Student: The target is a NIPSNAP family protein from Streptomyces: MITCVVEYVIDSAKIETFERFGRRWMELVGRHGGTHHGYFLPGEGASDKALALFSFPSLAVYEEYRALFGKDPEFIEADRIRDESGCVLRYERTFMRPLLPDAS

The starting antibody Fv is: VH: EVQLQESGPSLVKPSQTLSLTCSVTGVRATSVYWNWIRKFPGNKFEYMGYIDKEGDTHYNPSLKSRISFTRDTSKNQFYLKLNSVTTEDTATYYCAIDGLPIWGAGTTVTVSS VL: DVVMTQSPVSLPVSLGDQASISCRSSQSLVNRIGDNLLHWFLQKPGQSPKLLIYKASNRVSGVPDRFSGSGSGTDFTFKISRVEAEDLGVYFCFQFKGSHITFGGGTKLEIK

Here is the predicted structure of the unmutated complex.
């Protein structure tokens, strides 16, 4: 299992648009074999930081999902929510190995 | 309206480097995936690869040793370099964005001595 | 690589005829959610390529409803219900499921 962590710096004046971007992306990840752990929006402290976490069961499933970026109209349309509005000022994607609590 | 225009030499000699520029208007260079495609004589298209929104390059493996993509986001321009060309690189070269809904008009490059 | 095979290579028609173009792939183009990762585009002489159908059956906005696509897996069909003069040109399919995009060889739609 691999976890993708996306750290965002957002334009806080455009938080509603960022929420729409996040909701659309959660749907896409779920449909393409991933588990989206949610978007985490500014609460107390910095007004311009957000975080998204999602996991894929394998690199193979992740690569299938990733291969649609820039090619699949649904992914392109989802990205345009971010890119045309300017709600995200910058972002950084980091891949991590999850350490999860035992189910037993 | 998004518009794409390829530019560069129409004639290149074998063993030289082919350099092409794509200029885009109506969208920021950082907001789209950028693709290079070429069409050989006889209606045969070859996908050359792309630059993603983060500026990372992804090449067709058949060209990986000879090709490079770069961009200048301040000029809204994307660049192709193809090293060590032969007559087999004679083609019309296109730039296109995202899932290929919008293409430039293409620029024809002939490789001949 | 995923090999795309189009037929026919040339399709002579009279205006008002129905046209049908076949595209076959060497591998299944259906992904895990049931989408067929294949597009159709037209290139008219001296013009930029224009996308017509995405994901096998979805018409791009502004494309007339006389254009349609169908098929699944490895076999895909593009149809024009009533050919008009503006429809003449070369039609291509391409796939984007494989490691990189590959194209069919094209079908030239021309007046007989």
């Amino acid at each position: 299992m691999i976890t993708c962590v996306v750290e965002y710096v957002i334009d806080s004046a455009k938080i509603e648009t960022f929420e729409r971007f996040g909701r659309r992306w959660m749907e896409l990840v779920g449909r393409h074999g991933g588990t989206h752990h949610g978007y985490f929006l500014p609460g107390e402290g910095a007004s311009d930081k957000a975080l998204a976490l999602f996991s894929f069961p394998s690199l193979a499933v992740y690569e299938e999902y990733r291969a649609l970026f820039g090619k699949d109209p649904e992914f392109i349309e989802a990205d345009r929510i971010r890119d045309e509005s300017g709600c995200v000022l910058r972002y950084e994607r980091t891949f991590m190995r999850p350490l999860l609590p035992d189910a037993s | 309206e998004v518009q794409l225009q390829e530019s560069g030499p129409s004639l290149v000699k074998p063993s030289q480097t082919l350099s092409l520029t794509c200029s885009v208007t109506g969208v920021r260079a950082t907001s789209v995936y950028w693709n290079w495609i070429r069409k050989f004589p006889g209606n045969k298209f070859e996908y050359m690869g792309y630059i993603d929104k983060e500026g990372d390059t992804h090449y067709n493996p058949s060209l990986k040793s000879r090709i490079s993509f770069t961009r200048d986001t301040s000029k809204n321009q994307f660049y192709l370099k193809l090293n060590s060309v032969t007559t087999e690189d004679t083609a019309t070269y296109y730039c296109a964005i995202d899932g290929l809904p919008i293409w430039g008009a293409g620029t024809t490059v002939t490789v001949s001595s | 690589d995923v090999v795309m095979t189009q037929s026919p290579v040339s399709l002579p028609v009279s205006l008002g005829d129905q046209a049908s173009i076949s595209c076959r792939s060497s591998q299944s183009l259906v992904n895990r959610i049931g989408d067929n990762l294949l597009h159709w585009f037209l290139q008219k002489p001296g013009q930029s390529p224009k996308l017509l159908i995405y994901k096998a059956s979805n018409r791009v906005s502004g494309v007339p409803d006389r254009f349609s696509g169908s098929g699944s897996g490895t076999d895909f069909t593009f149809k024009i219900s009533r050919v008009e003069a503006e429809d003449l040109g070369v039609y291509f399919c391409f796939q984007f499921k494989g490691s990189h995009i590959t194209f069919g060889g094209g079908t030239k739609l021309e007046i007989k």

Where do they meet?

Tutor: On a mostly helical target surface around the Gly70, Lys71 and Asp72 loop, with many charged residues nearby. Numbering is sequential along each chain, and antibody residues are marked heavy or light. The structures are models, so every effect on binding is a prediction rather than a measurement.

Student: Light Leu37 touches target Leu68, and light Phe96 touches target Leu68 and Lys71. What do light Leu37Thr and Phe96Tyr do?

Tutor: This candidate ties with the start, which remains the baseline. Threonine makes no steady contact, while tyrosine keeps the ring's contacts and adds a hydrogen bond to target Asp72. Loss and gain may cancel.

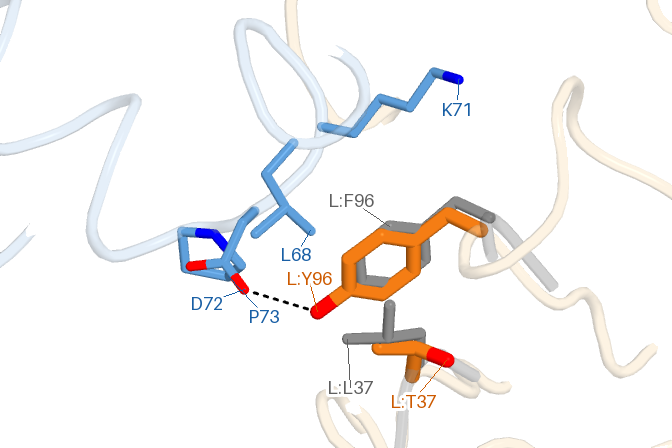
Light Phe96Tyr and Leu37Thr, old side chains gray and new orange, with target Leu68, Lys71, Asp72 and Pro73 in blue. Each close-up shows one of several predicted models, with close polar atoms joined by dashes; only those that persist from model to model count as bonds in the text.

Student: Light Ile33 rests against target Arg31 and His32. What about light Ile33Gln?

Tutor: It performs about the same and is not kept. Glutamine retains only the His32 contact, suggesting that isoleucine's packing on Arg31 is dispensable.

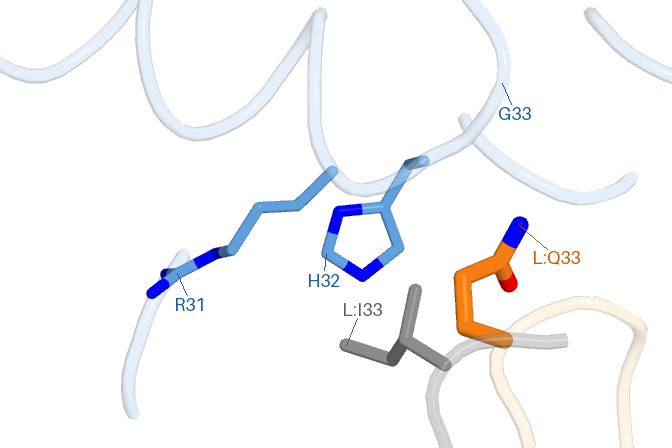
Light Ile33Gln with target Arg31, His32 and Gly33.

Student: And light Ile101Asp, where isoleucine lies against target Lys71?

Tutor: It outperforms the baseline in silico and replaces it. Aspartate forms a salt bridge with Lys71, which also gains hydrogen bonds from heavy Tyr47 and, at its backbone, light His39. A negative partner probably suits lysine's charged tip better than a hydrocarbon does.

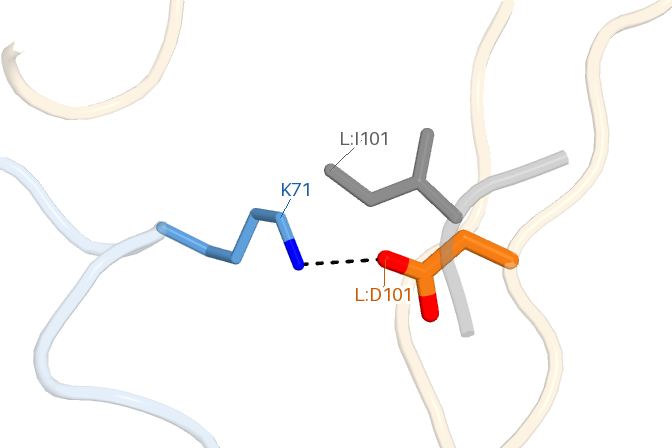
Light Ile101Asp with target Lys71.

Student: Heavy Tyr50 grazes target Lys71, and light Phe96 contacts target Leu68 and Lys71. How do heavy Tyr50Leu and light Phe96Asn fare?

Tutor: They underperform and are dropped. Leucine makes no lasting contact, asparagine loses Leu68, and heavy Tyr47 lets go of Lys71. Removing both rings may leave that lysine poorly enclosed.

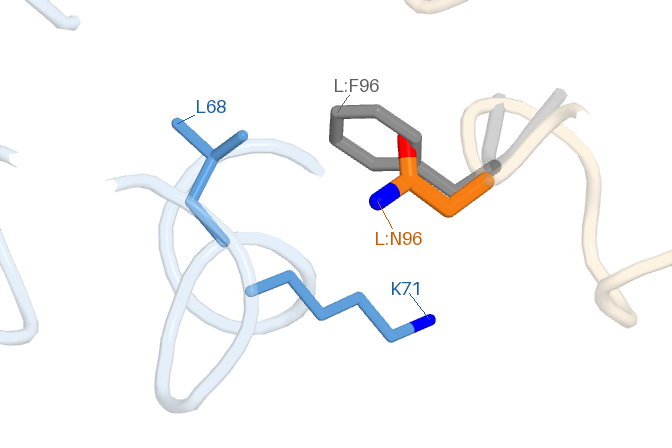
Light Phe96Asn with target Leu68 and Lys71.

Student: Heavy Gly99 hydrogen-bonds to target Gly70, backbone to backbone, and light Asp101 pairs with target Lys71. What of heavy Gly99Arg with light Asp101Leu?

Tutor: That candidate underperforms by a wide margin. No reliable pose emerges, so its contacts are unknown. Arginine may crowd the close backbone approach, and leucine cannot form a salt bridge.

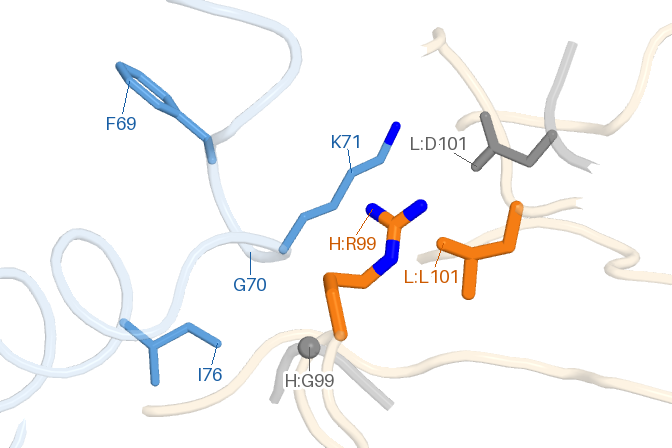
Heavy Gly99Arg and light Asp101Leu with target Phe69, Gly70, Lys71 and Ile76.

Student: Heavy Ser31 touches target Asp83, and light Ile33 still meets target Arg31 and His32. What follows from heavy Ser31Asn and light Ile33Ser?

Tutor: The pair outperforms in silico and becomes the baseline. Asparagine stays on Asp83, and serine touches only His32. Heavy Tyr50 now packs against target Lys71, while heavy Tyr47 and light His39 release it. A small polar residue may suit light position 33, but neither change can be credited alone.

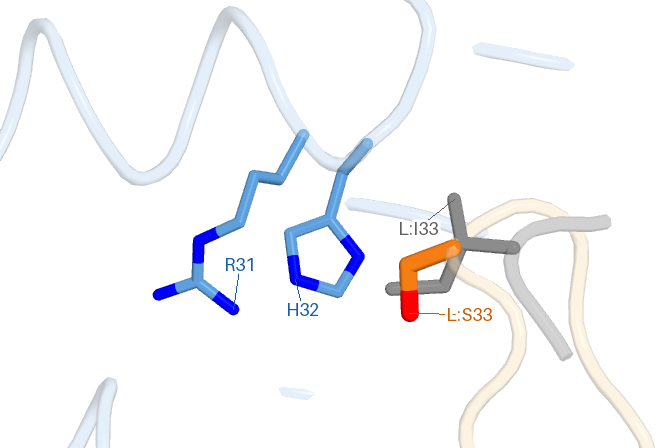
Light Ile33Ser with target Arg31 and His32.

Student: Heavy Asp98 touches target Ile76 and pairs with target Arg80, while light Tyr54, in the framework, meets target Pro73. What about heavy Asp98Glu and light Tyr54Gly?

Tutor: They come out roughly level, so the baseline stands. Glutamate keeps the salt bridge, but the Ile76 and Pro73 contacts disappear. Those may contribute little.

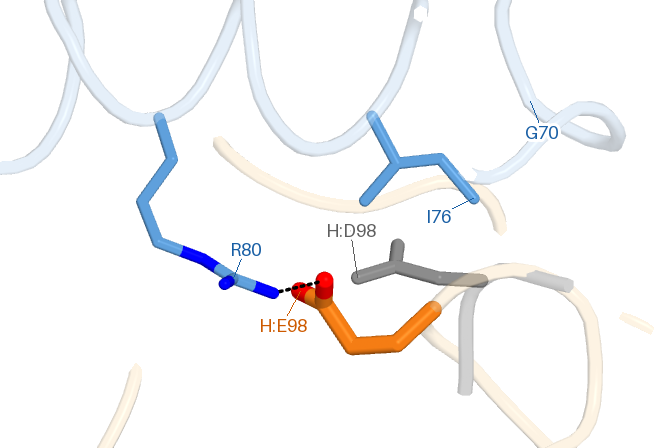
Heavy Asp98Glu with target Gly70, Ile76 and Arg80.

Student: Consider heavy Tyr33Met, heavy Gly99Pro and light Phe96Gln. On the target, the tyrosine covers Phe69 and Gly70, the glycine bonds to Gly70, and the phenylalanine meets Leu68 and Lys71.

Tutor: Together they underperform severely, and the model cannot place the antibody with confidence. Proline lacks a backbone amide hydrogen and restricts loop shape, which could break the Gly70 bond, though the lost rings may also matter.

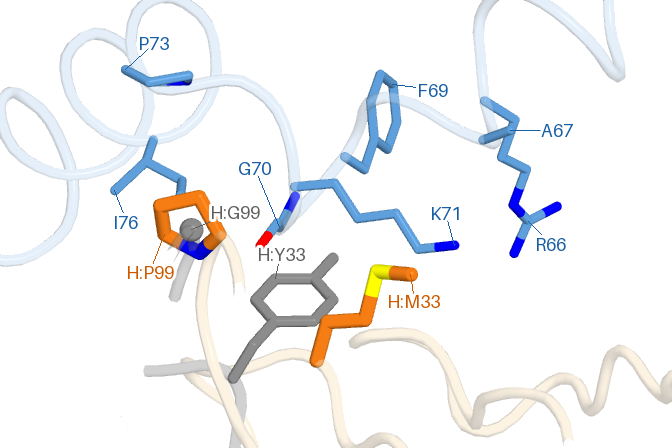
Heavy Tyr33Met and Gly99Pro with target residues including Phe69, Gly70 and Lys71.

Student: How about heavy Asn31Phe, heavy Tyr33Glu and light Asp101Ile? The old residues meet target Asp83, the Phe69 and Gly70 pair, and Lys71, respectively.

Tutor: This candidate underperforms. Phenylalanine keeps Asp83, and glutamate keeps Gly70 and pairs with Lys71 but loses Phe69. Isoleucine merely touches Lys71, and heavy Asp98 loses its bridge to target Arg80. The new charge pair apparently cannot cover those losses.

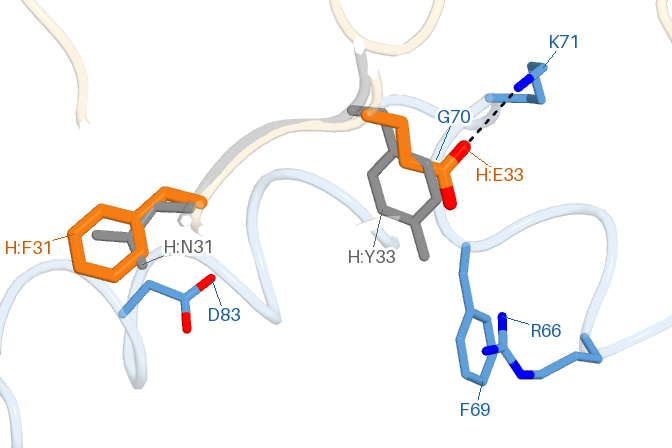
Heavy Tyr33Glu and Asn31Phe with target Arg66, Phe69, Gly70, Lys71 and Asp83.

Student: And heavy Tyr33Lys alone, replacing the ring on target Phe69 and Gly70?

Tutor: It underperforms in silico. Lysine touches Gly70 and hydrogen-bonds to its backbone but loses Phe69, and heavy Tyr50 leaves target Lys71. Broad aromatic packing seems worth more here than an added hydrogen bond.

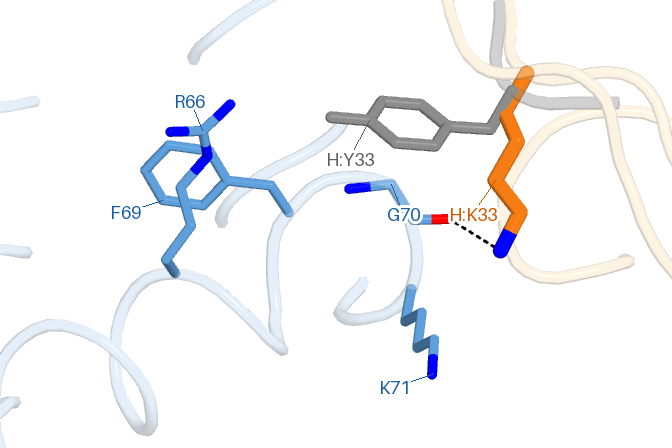
Heavy Tyr33Lys with target Arg66, Phe69, Gly70 and Lys71.

Student: Light Ser33 touches target His32. What does light Ser33Val do?

Tutor: Valine underperforms serine. It still touches His32, and contacts elsewhere are both gained and lost, so they offer no clear explanation. A branched, nonpolar side chain may fit this polar spot less well.

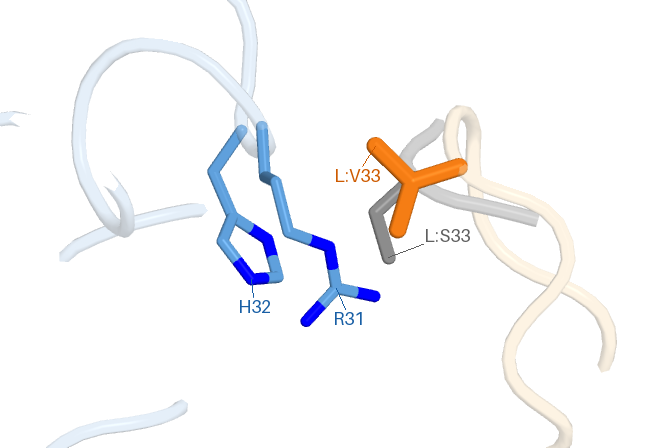
Light Ser33Val with target Arg31 and His32.

Student: Heavy Trp34 and Pro101 have no steady target contact, and light Asn31 only brushes target His32 and Leu68. What about heavy Trp34Leu, heavy Pro101Ala and light Asn31Ala?

Tutor: The candidate outperforms the baseline, and all three changes carry forward. None of the new residues steadily touches the target, but light Asp35 gains a salt bridge to target Arg31, while light Leu37 leaves target Leu68. The loops may settle differently, though which change matters is unresolved.

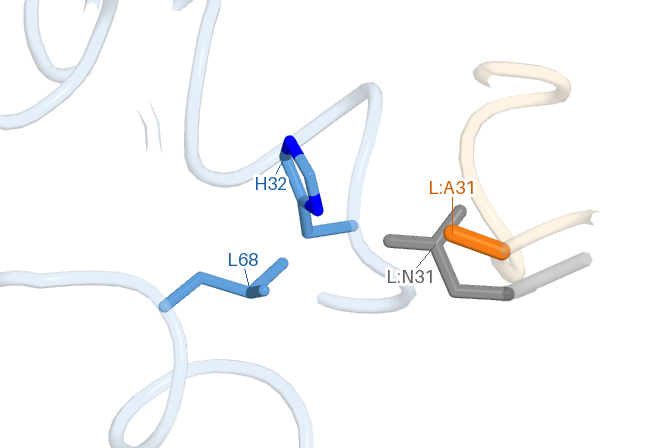
Light Asn31Ala with target His32 and Leu68.

Student: Heavy Lys53 bridges target Asp79 and Asp83, near Arg82. Light Ser33 now touches target Arg31 and His32, and light Tyr54 meets target Pro73. How do heavy Lys53Tyr, light Ser33Tyr and light Tyr54Met compare?

Tutor: They underperform greatly. Heavy Tyr53 offers only a hydrogen bond to Asp79, light Tyr33 extends to target Gly33, and methionine keeps Pro73. Light Asp35 also loses target Arg31. The missing salt bridges are a plausible cause.

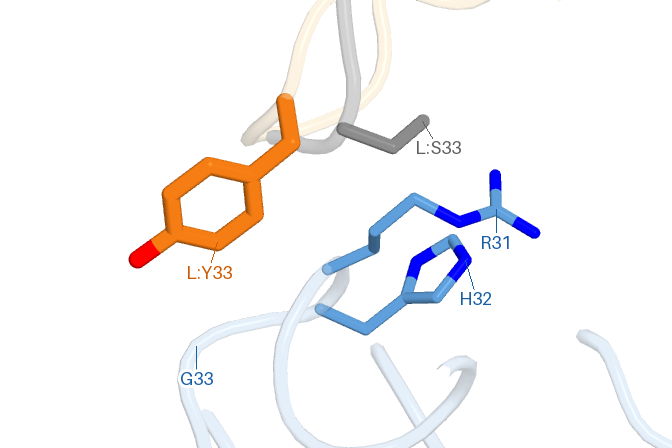
Light Ser33Tyr with target Arg31, His32 and Gly33.

Student: Light Asp101 pairs with target Lys71. What happens with light Asp101Lys?

Tutor: In silico, it underperforms. The new lysine touches Lys71, but like charges replace the salt bridge. Along with the earlier isoleucine comparison, this points to a preference for negative charge here.

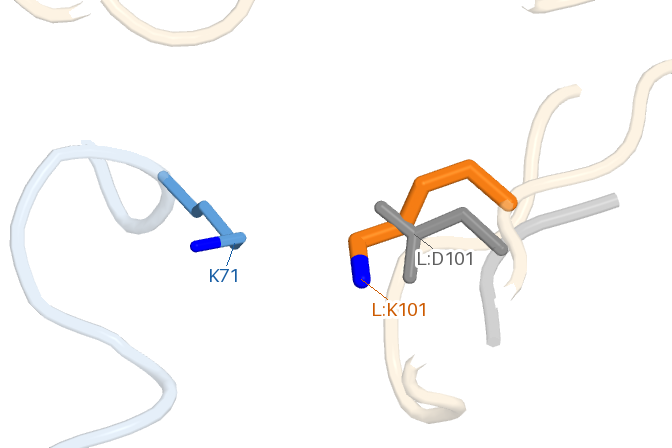
Light Asp101Lys with target Lys71.

Student: Heavy Tyr50 lies against target Lys71, and light Asp35 pairs with target Arg31 near the target's acidic Asp72 and Glu74. What about heavy Tyr50Asn and light Asp35Tyr?

Tutor: The pair underperforms by a large margin. Asparagine loses Lys71, and the new tyrosine only hydrogen-bonds to Arg31. Light Arg32 and Ser33 also shed contacts. Any relief from the neighboring acids seems outweighed by lost packing and charge pairing.

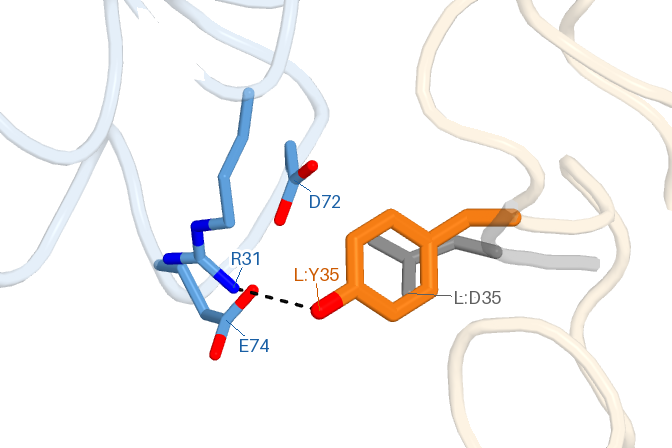
Light Asp35Tyr with target Arg31, Asp72 and Glu74.

Student: And heavy Asn31Tyr with light Ser33Arg and Asp35Phe? On the target, the asparagine meets Asp83, the serine touches Arg31 and His32, and the aspartate pairs with Arg31.

Tutor: This candidate sharply underperforms. Tyrosine keeps Asp83, and arginine and phenylalanine both rest on Arg31 and His32, but the salt bridge is gone. Adding positive charge beside Arg31 while removing its acidic partner is probably unfavorable.

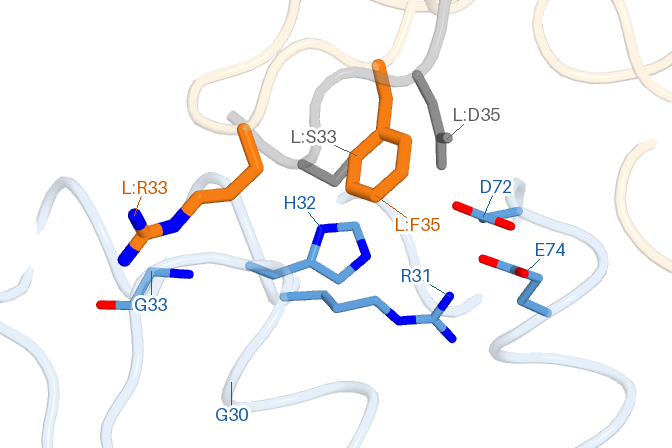
Light Ser33Arg and Asp35Phe with target residues including Arg31, His32, Asp72 and Glu74.

Student: Which design comes out best overall?

Tutor: The one carrying heavy Ser31Asn, Trp34Leu and Pro101Ala with light Asn31Ala, Ile33Ser and Ile101Asp. It far outperforms the start in silico, with a confidently predicted interface.

Its sequence is: VH: EVQLQESGPSLVKPSQTLSLTCSVTGVRATNVYLNWIRKFPGNKFEYMGYIDKEGDTHYNPSLKSRISFTRDTSKNQFYLKLNSVTTEDTATYYCAIDGLAIWGAGTTVTVSS VL: DVVMTQSPVSLPVSLGDQASISCRSSQSLVARSGDNLLHWFLQKPGQSPKLLIYKASNRVSGVPDRFSGSGSGTDFTFKISRVEAEDLGVYFCFQFKGSHDTFGGGTKLEIK

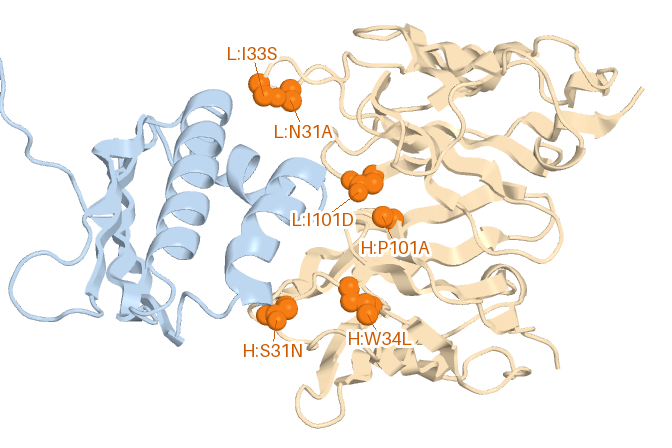
The final complex, target pale blue and antibody pale orange, with side chains that differ from the start as orange spheres.

Student: What does this target want from a binder?

Tutor: The predictions favor matched charges, most clearly light Asp101 against target Lys71. Combined changes also support heavy Lys53 against target Asp79 and Asp83, light Asp35 against target Arg31, and an acid at heavy 98 against target Arg80. Heavy Glu54, light Arg32 and light Lys55 form further modeled salt bridges, though no candidate varies them.

Around the target's central loop, the predictions favor aromatic rings at heavy 33 and probably heavy 50 and light 96, with glycine at heavy 99. Beside target His32, they favor a small polar serine at light 33. They disfavor hydrophobic or positive residues at light 101 and, on evidence from combined changes only, arginine or proline at heavy 99 and rings in place of the charges at heavy 53 and light 35.